Designing a minibinder against a bacterial DUF3892 domain-containing protein

The target is a bacterial DUF3892 domain-containing protein: MARIYQSNNMGDADVRVAIVQRGKADLLVHRATSWGLAHGDAQWFITRERQDATASVYFTSPGFAQLTICFVDQAGEAGWVRPHRFKGCLSHGGS

The starting minibinder is: SRRERIRRIQRAAEENARRRKELLREAGMSEEEAKQPFDELPRALQEHPIENNRIMGRLIAELQ

Folding the sequences together gives this model.
């Protein structure tokens, strides 16, 4: 499960993320409401505690982002759309 | 609804992207030039990502 902390500082974030149209996104993301249902990079649980996070993100424009996403309504829609260097990094990250 | 909240996030992201392109045009900068060190950018281009991050964070939190 990706436990995501939103950084207020671009320099501290693990990943700069842009929210884009579904057709342009690298990753389709479902916002998980419970821990038990979320697996992999595409199911995001938002945490307010950085120490609980598997990754931190900073939301920015597409021109500056390292990863593009689109939120989807159903968990079954979520997943990587194409190969990406961050595959496996959002749910297993956090050194 | 959850689907409607997702649409709001999409519209906000589109608006923020258009605003950034307008700021780049006003500054006479290309996207490549905007990749220079952040603290060397015009103030408006430094402030825009801060506001964008704040807006996106608020809207995503409302998906709960």
């Amino acid at each position: 499960m990706a436990r995501i902390y939103q950084s207020n500082n671009m320099g501290d974030a693990d990943v700069r993320v842009a929210i884009v149209q579904r057709g342009k996104a690298d990753l389709l993301v479902h916002r998980a409401t419970s821990w038990g249902l979320a697996h992999g990079d595409a199911q995001w649980f938002i945490t307010r505690e950085r120490q609980d996070a598997t990754a931190s993100v900073y939301f920015t424009s597409p021109g500056f982002a390292q990863l593009t996403i689109c939120f989807v309504d159903q968990a079954g829609e979520a997943g990587w759309v194409r190969p990406h260097r961050f595959k496996g990094c959002l749910s297993h990250g956090g050194s | 609804s959850r689907r409607e909240r997702i649409r709001r996030i999409q519209r906000a992201a589109e608006e923020n992207a258009r605003r950034r392109k307008e700021l780049l045009r006003e500054a006479g900068m290309s996207e490549e030039e905007a990749k220079q060190p952040f603290d060397e950018l015009p103030r408006a281009l430094q402030e825009h990502p801060i506001e964008n991050n704040r807006i996106m964070g608020r809207l995503i939190a409302e998906l709960q």

All structures and binding changes here are computed predictions, unconfirmed by experiment.

Problem: Binder Q10 hydrogen-bonds to the backbone of target V20, and binder E14 grazes target Q21. What do the substitutions Q10R and E14P do together?

Solution: The variant is predicted to bind much more weakly, so the starting sequence remains the working design. No reliable binding arrangement emerges. Proline may disrupt the binder's first helix, though its effect cannot be separated from the arginine's.

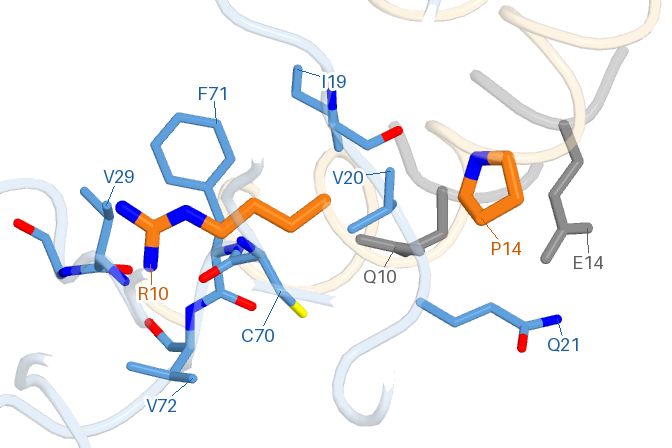
Q10R and E14P overlaid on the earlier pose, with old side chains gray, new ones orange, and target residues, including I19, V20 and Q21, blue. In every panel, a dashed line is a polar contact in that particular model; the text follows the consensus of the predictions, so the two can differ.

Problem: Binder R2 hydrogen-bonds to target R31's backbone and forms a salt bridge with target D73. N53, in the binder's second helix, touches target Y58 and hydrogen-bonds to target Q6 and the backbones of S7 and F59. How does R2A with N53M fare?

Solution: The calculation strongly disfavors the pair and cannot place the binder with confidence. Methionine cannot reproduce the hydrogen bonds of asparagine's amide, a likely cost, although R2A may contribute.

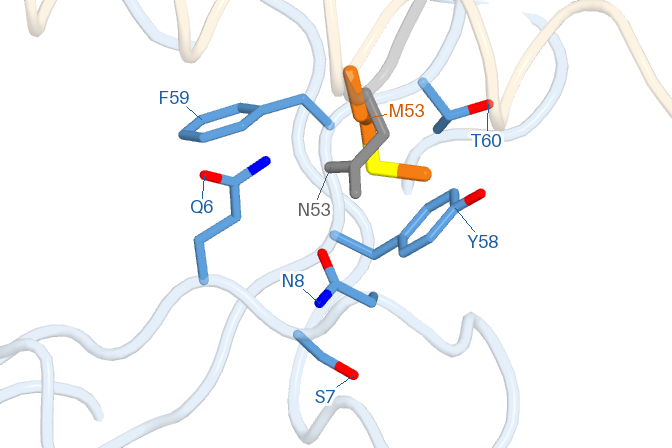
N53M overlaid on the earlier pose, near target Q6, S7, Y58 and F59.

Problem: R20, in the binder's first helix, hydrogen-bonds to target S61, while L63 in its tail rests against target R31 and F71. What follows from R20T and L63K?

Solution: Predicted binding falls sharply, and the binder's position becomes uncertain. Threonine may be too short to reach the serine, and lysine puts a charge beside an aromatic ring. Either could be responsible.

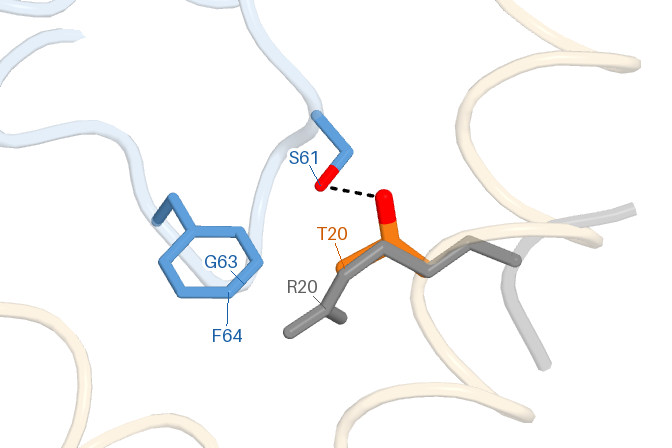
R20T with target S61, G63 and F64.

Problem: I60, in the binder's second helix, nestles against target I46, F59 and F71, and its backbone hydrogen-bonds to target R31. What does I60V do?

Solution: It is predicted to stabilize the complex and joins the working design. Valine keeps the same partners, so the contacts alone do not explain the gain. A slightly smaller branched side chain may fit this hydrophobic patch more comfortably.

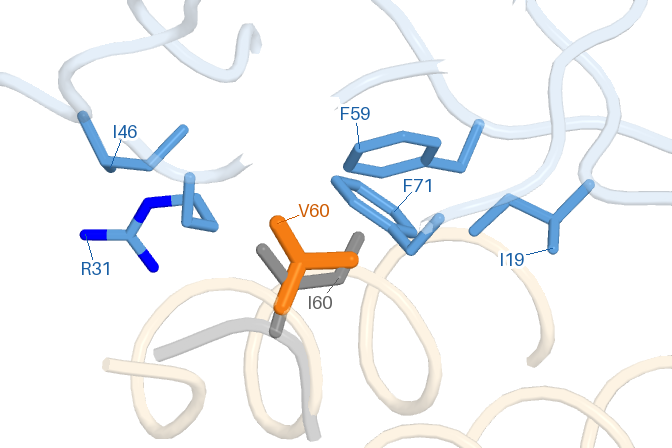
I60V with target R31, I46, F59 and F71.

Problem: In the same helix, binder I50 only brushes target Y58. What is the effect of I50V?

Solution: Predicted binding is essentially unchanged, and I50 stays. Valine also skims the tyrosine, while binder P49 gains contact with target M10. A methyl group probably matters little at such a marginal contact.

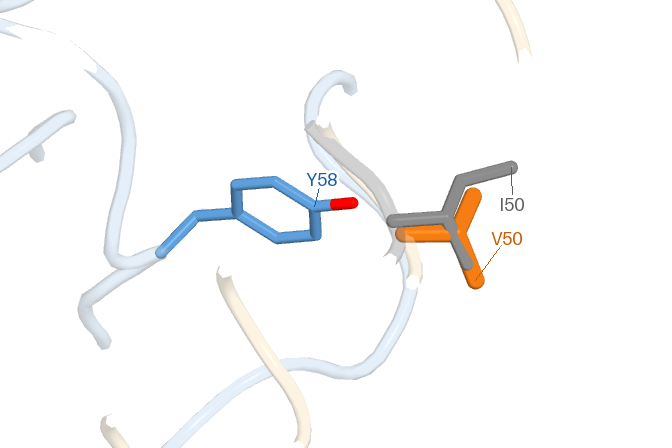
I50V beside target Y58.

Problem: Neither E15 in the binder's first helix nor F38 in its connecting loop touches the target consistently. What happens with E15D and F38I?

Solution: The pair is predicted to boost binding, and both substitutions are carried forward. Neither new residue makes a lasting target contact at this step, leaving the gain unexplained and the credit shared.

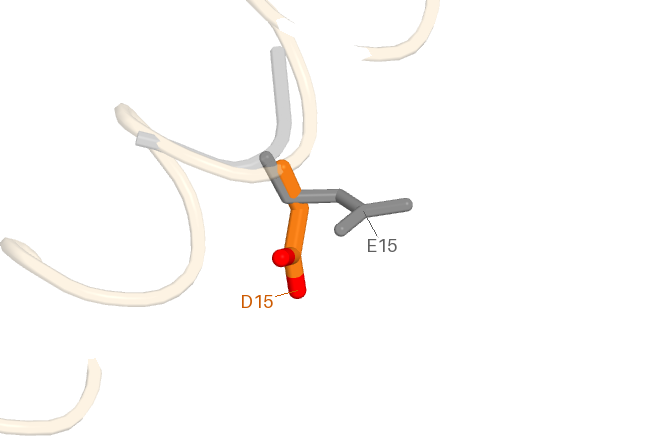
E15D, with no target residue close enough to be drawn.

Problem: Binder N53 lies against target Y58 and hydrogen-bonds to target Q6, S7 and F59. What does N53K do on its own?

Solution: It is predicted to destabilize the complex severely and is dropped. No dependable bound structure is found. Lysine is longer than asparagine, and its charged tip donates hydrogen bonds but cannot accept them, so it probably cannot satisfy the same partners.

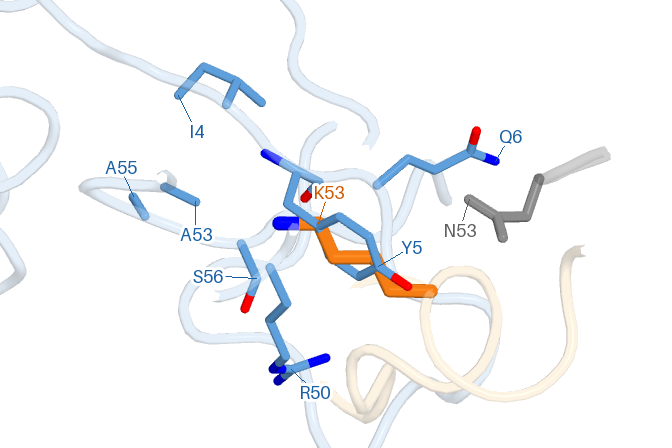
N53K overlaid on the earlier pose, with target residues including I4, Y5 and Q6.

Problem: Binder Q10 hydrogen-bonds to target V20's backbone, and the backbone of P49, early in the binder's second helix, hydrogen-bonds to target Y58. How do Q10V and P49D fare?

Solution: This variant is predicted to bind more tightly and becomes the working design. Both hydrogen bonds go: V10 leans on target Q21, and D49 only grazes Y58. Binder E14, K35 and I38 gain contacts with target Q21, F64 and M10, respectively, while binder I9 loses target F71. The broader packing may outweigh the losses, but neither substitution can be credited alone.

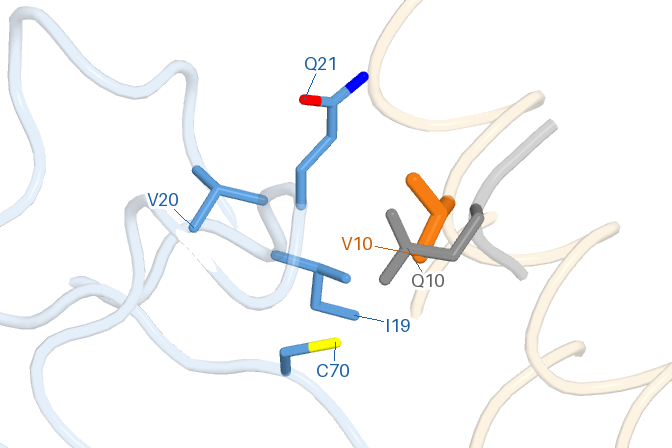
Q10V with target I19, V20, Q21 and C70.

Problem: Binder R2 now touches target D73, and binder V60 sits against target I46, F59 and F71. Both hydrogen-bond with target R31. What comes of R2V plus V60E?

Solution: The pair is predicted to diminish binding greatly. V2 keeps only the D73 contact. E60 forms a salt bridge with target R31 but loses F59, and the hydrogen bonds to R31 from binder positions 2, 60 and 61 disappear. Placing a charge in a hydrophobic patch plausibly costs more than the salt bridge returns, though R2V may share the blame.

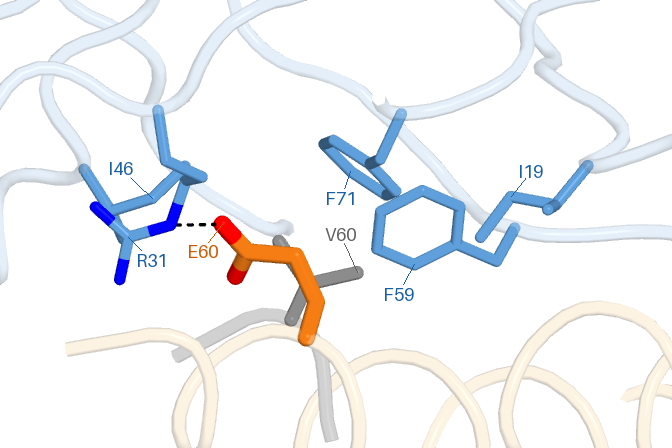
V60E with target R31, I46, F59 and F71.

Problem: Binder I38 now lies against target M10 and Y58, while binder N53 retains its hydrogen bonds to target Q6, S7 and F59. What about I38K with N53F?

Solution: Much weaker binding is predicted, and the binder shifts on the target. K38 merely skims target N8 and N9. F53 presses against target Q6, S7 and N8 and keeps its backbone hydrogen bond to Q6, but the side-chain hydrogen bonds are gone. Both the lost loop packing and the lost polar network could matter.

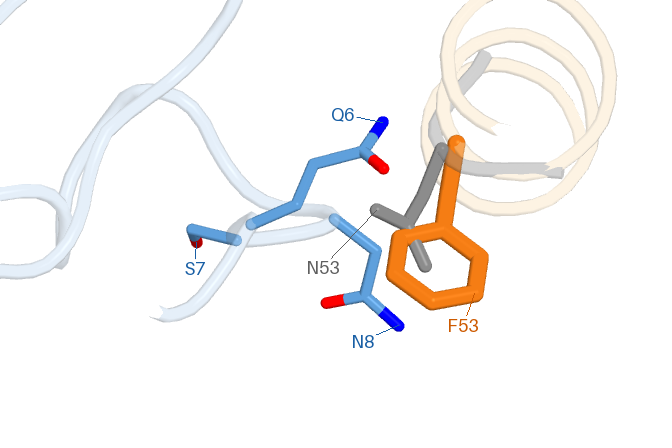
N53F with target Q6, S7 and N8, the old binder overlaid on the new pose.

Problem: In the first helix, binder R2 reaches target D73 and the backbone of target R31. What does R2N change?

Solution: The calculation shows no real preference, so R2 stays. N2 hydrogen-bonds through its backbone to target D73, the bond to R31 goes, and binder V60 loses contact with target F59. The arginine's length and charge appear dispensable.

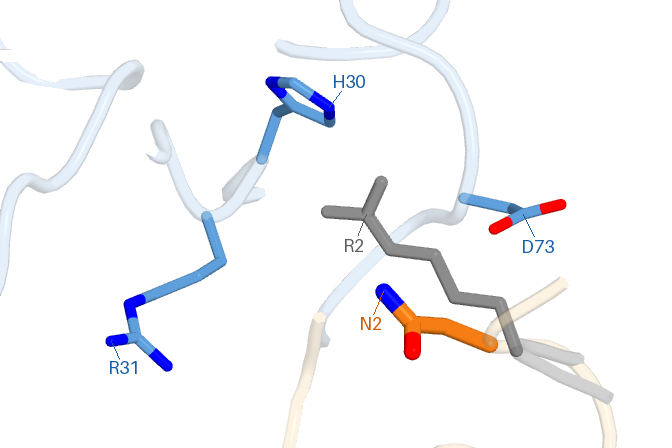
R2N with target H30, R31 and D73.

Problem: I6, in the binder's first helix, contacts target F71, V72 and D73, while binder V60 meets target I46, F59 and F71. How do I6M and V60L perform?

Solution: They are predicted to destabilize the complex and are set aside. Both side chains keep those neighbors, but target R31 loses its hydrogen bonds to the binder backbone at 60 and 61 and its packing with binder L63. Binder R2 also parts from target D73. Leucine's bulk may nudge the helix end away, consistent with valine outperforming isoleucine, although I6M could also contribute.

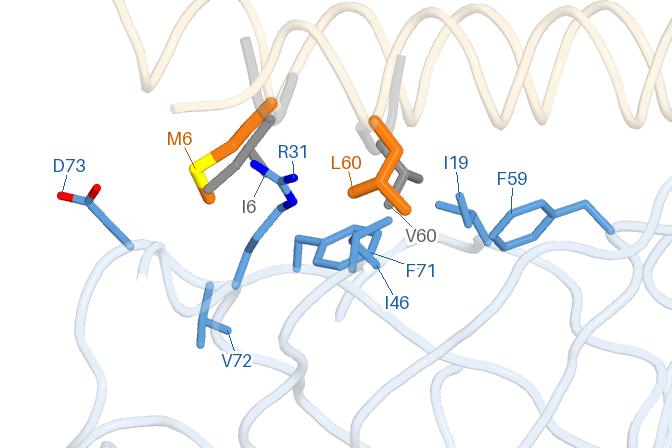
V60L and I6M with target residues including R31, I46, F59, F71 and D73.

Problem: Binder R2 rests on target D73 and hydrogen-bonds to target R31's backbone. What happens when R2Y puts an aromatic ring there?

Solution: Binding is predicted to stay about level, and the working design is kept. Tyrosine touches D73 without making the hydrogen bond, again suggesting that this bond contributes little.

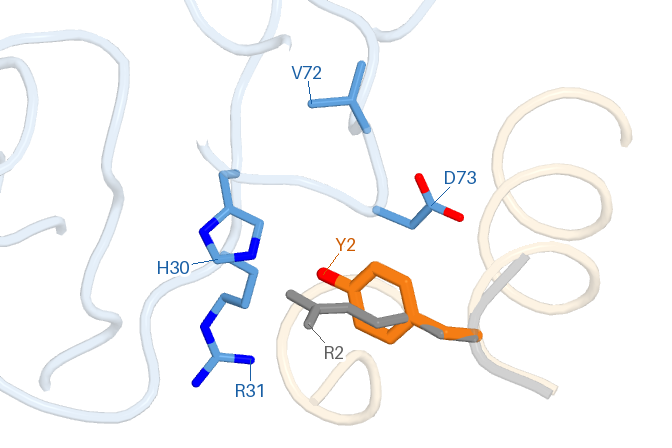
R2Y with target H30, R31, V72 and D73.

Problem: M56, in the binder's second helix, lies across target I19 and F59. What does M56F do?

Solution: The calculation neither favors nor disfavors it, so M56 remains. Phenylalanine covers the same residues, and binder A17 picks up a contact with target P62. This hydrophobic surface seems to accept either a flexible chain or a nonpolar ring.

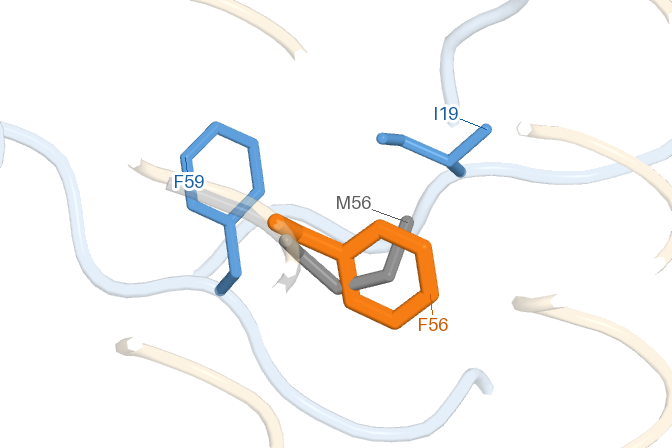
M56F with target I19 and F59.

Problem: With binder R2 contacting target R31 and D73, and binder M56 contacting target I19 and F59, what results from R2E and M56Y?

Solution: The calculation heavily disfavors this combination. E2 touches only D73. Y56 keeps methionine's partners, but target F59 loses its backbone hydrogen bond with binder N52 and its contact with binder V60. Since R2N, R2Y and M56F are tolerated, the likely causes are repulsion between glutamate and target D73, a poorly accommodated tyrosine hydroxyl, or both.

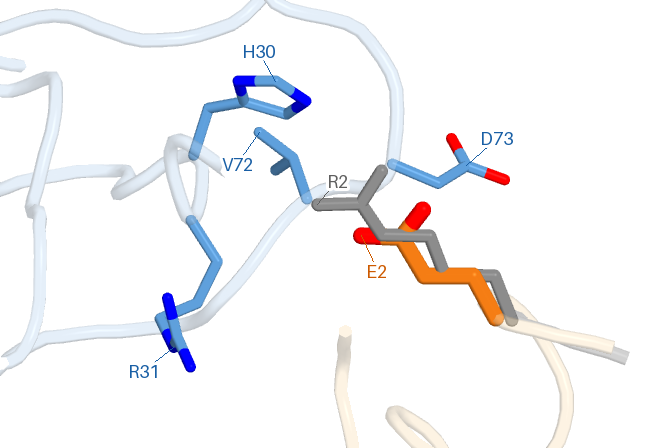
R2E with target H30, R31, V72 and D73.

Problem: Binder E14 now lies against target Q21 and hydrogen-bonds to it. How does E14H fare?

Solution: It is predicted to diminish binding substantially and is not kept. Histidine finds no stable target partner, and binder V10 also loses Q21. Contacts rearrange elsewhere, with binder I38 and L41 replacing K35 against target F64. Glutamate probably helps hold the first helix against Q21 in a way the ring cannot.

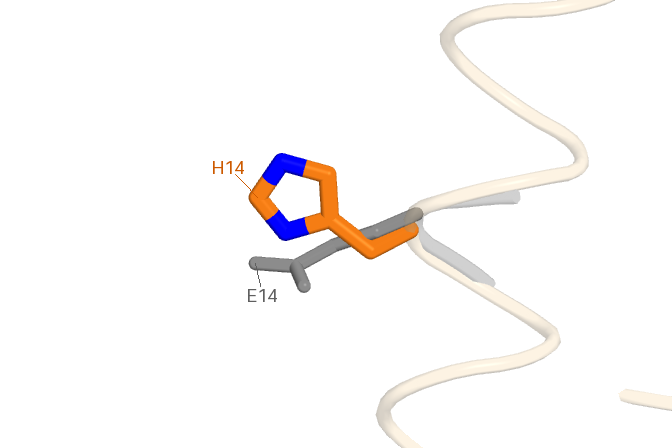
E14H, with the old binder overlaid on the new pose and no target residue near enough to be drawn.

Problem: A13, in the binder's first helix, sits against target I19. Binder L63 touches target R31 and F71, and its backbone hydrogen-bonds to R31. What do A13L and L63F bring?

Solution: The variant is predicted to bind far more weakly, with no trustworthy placement on the target. Both substitutions add bulk, so crowding at either site is plausible.

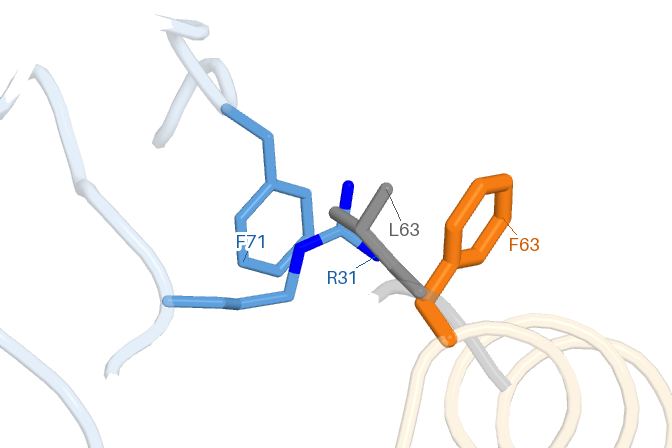
L63F with target R31 and F71.

The best design carries Q10V, E15D, F38I, P49D and I60V. It is predicted to bind far more tightly than the start, with a confidently modelled interface.

Its sequence is: SRRERIRRIVRAAEDNARRRKELLREAGMSEEEAKQPIDELPRALQEHDIENNRIMGRLVAELQ

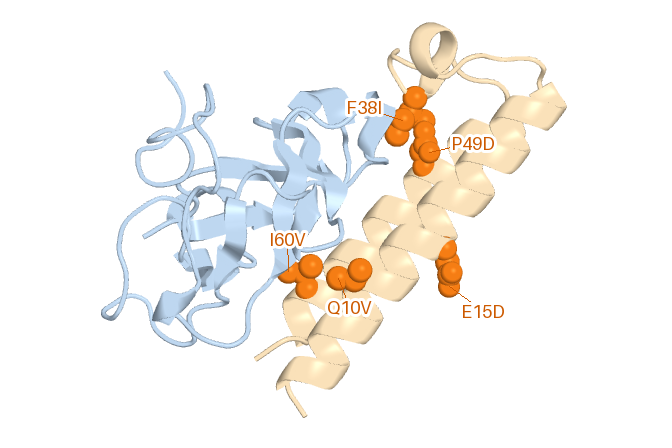
The final complex, with the target pale blue, the binder pale orange, and side chains that differ from the start as orange spheres.

The predictions favor a binder that combines precise hydrogen bonds with closely fitted hydrophobic side chains. On the binder's second helix, they favor asparagine at 53, facing target Q6 and the backbones of S7 and F59, with binder N52 alongside. Methionine or phenylalanine suits binder position 56, over target I19 and F59. Compact valine does best at 60, against target I46, F59 and F71.

On the first helix, the favored design has binder I6 against target F71, binder I9 and A13 against target I19, and binder V10 and E14 against target Q21, where the glutamate appears especially important. In the binder's loops, nonpolar I38 meets target M10 and Y58, and L63 meets target R31 and F71. Binder position 2 tolerates asparagine or tyrosine, and 50 tolerates valine.

The predictions argue most directly against lysine at binder position 53 and histidine at 14. Less certainly, because these come from paired substitutions, they discourage nonpolar residues at 53, proline in the first helix, charge or extra bulk at 60 and 63, a large residue at 13, threonine at 20, lysine at 38, glutamate at 2 and tyrosine at 56.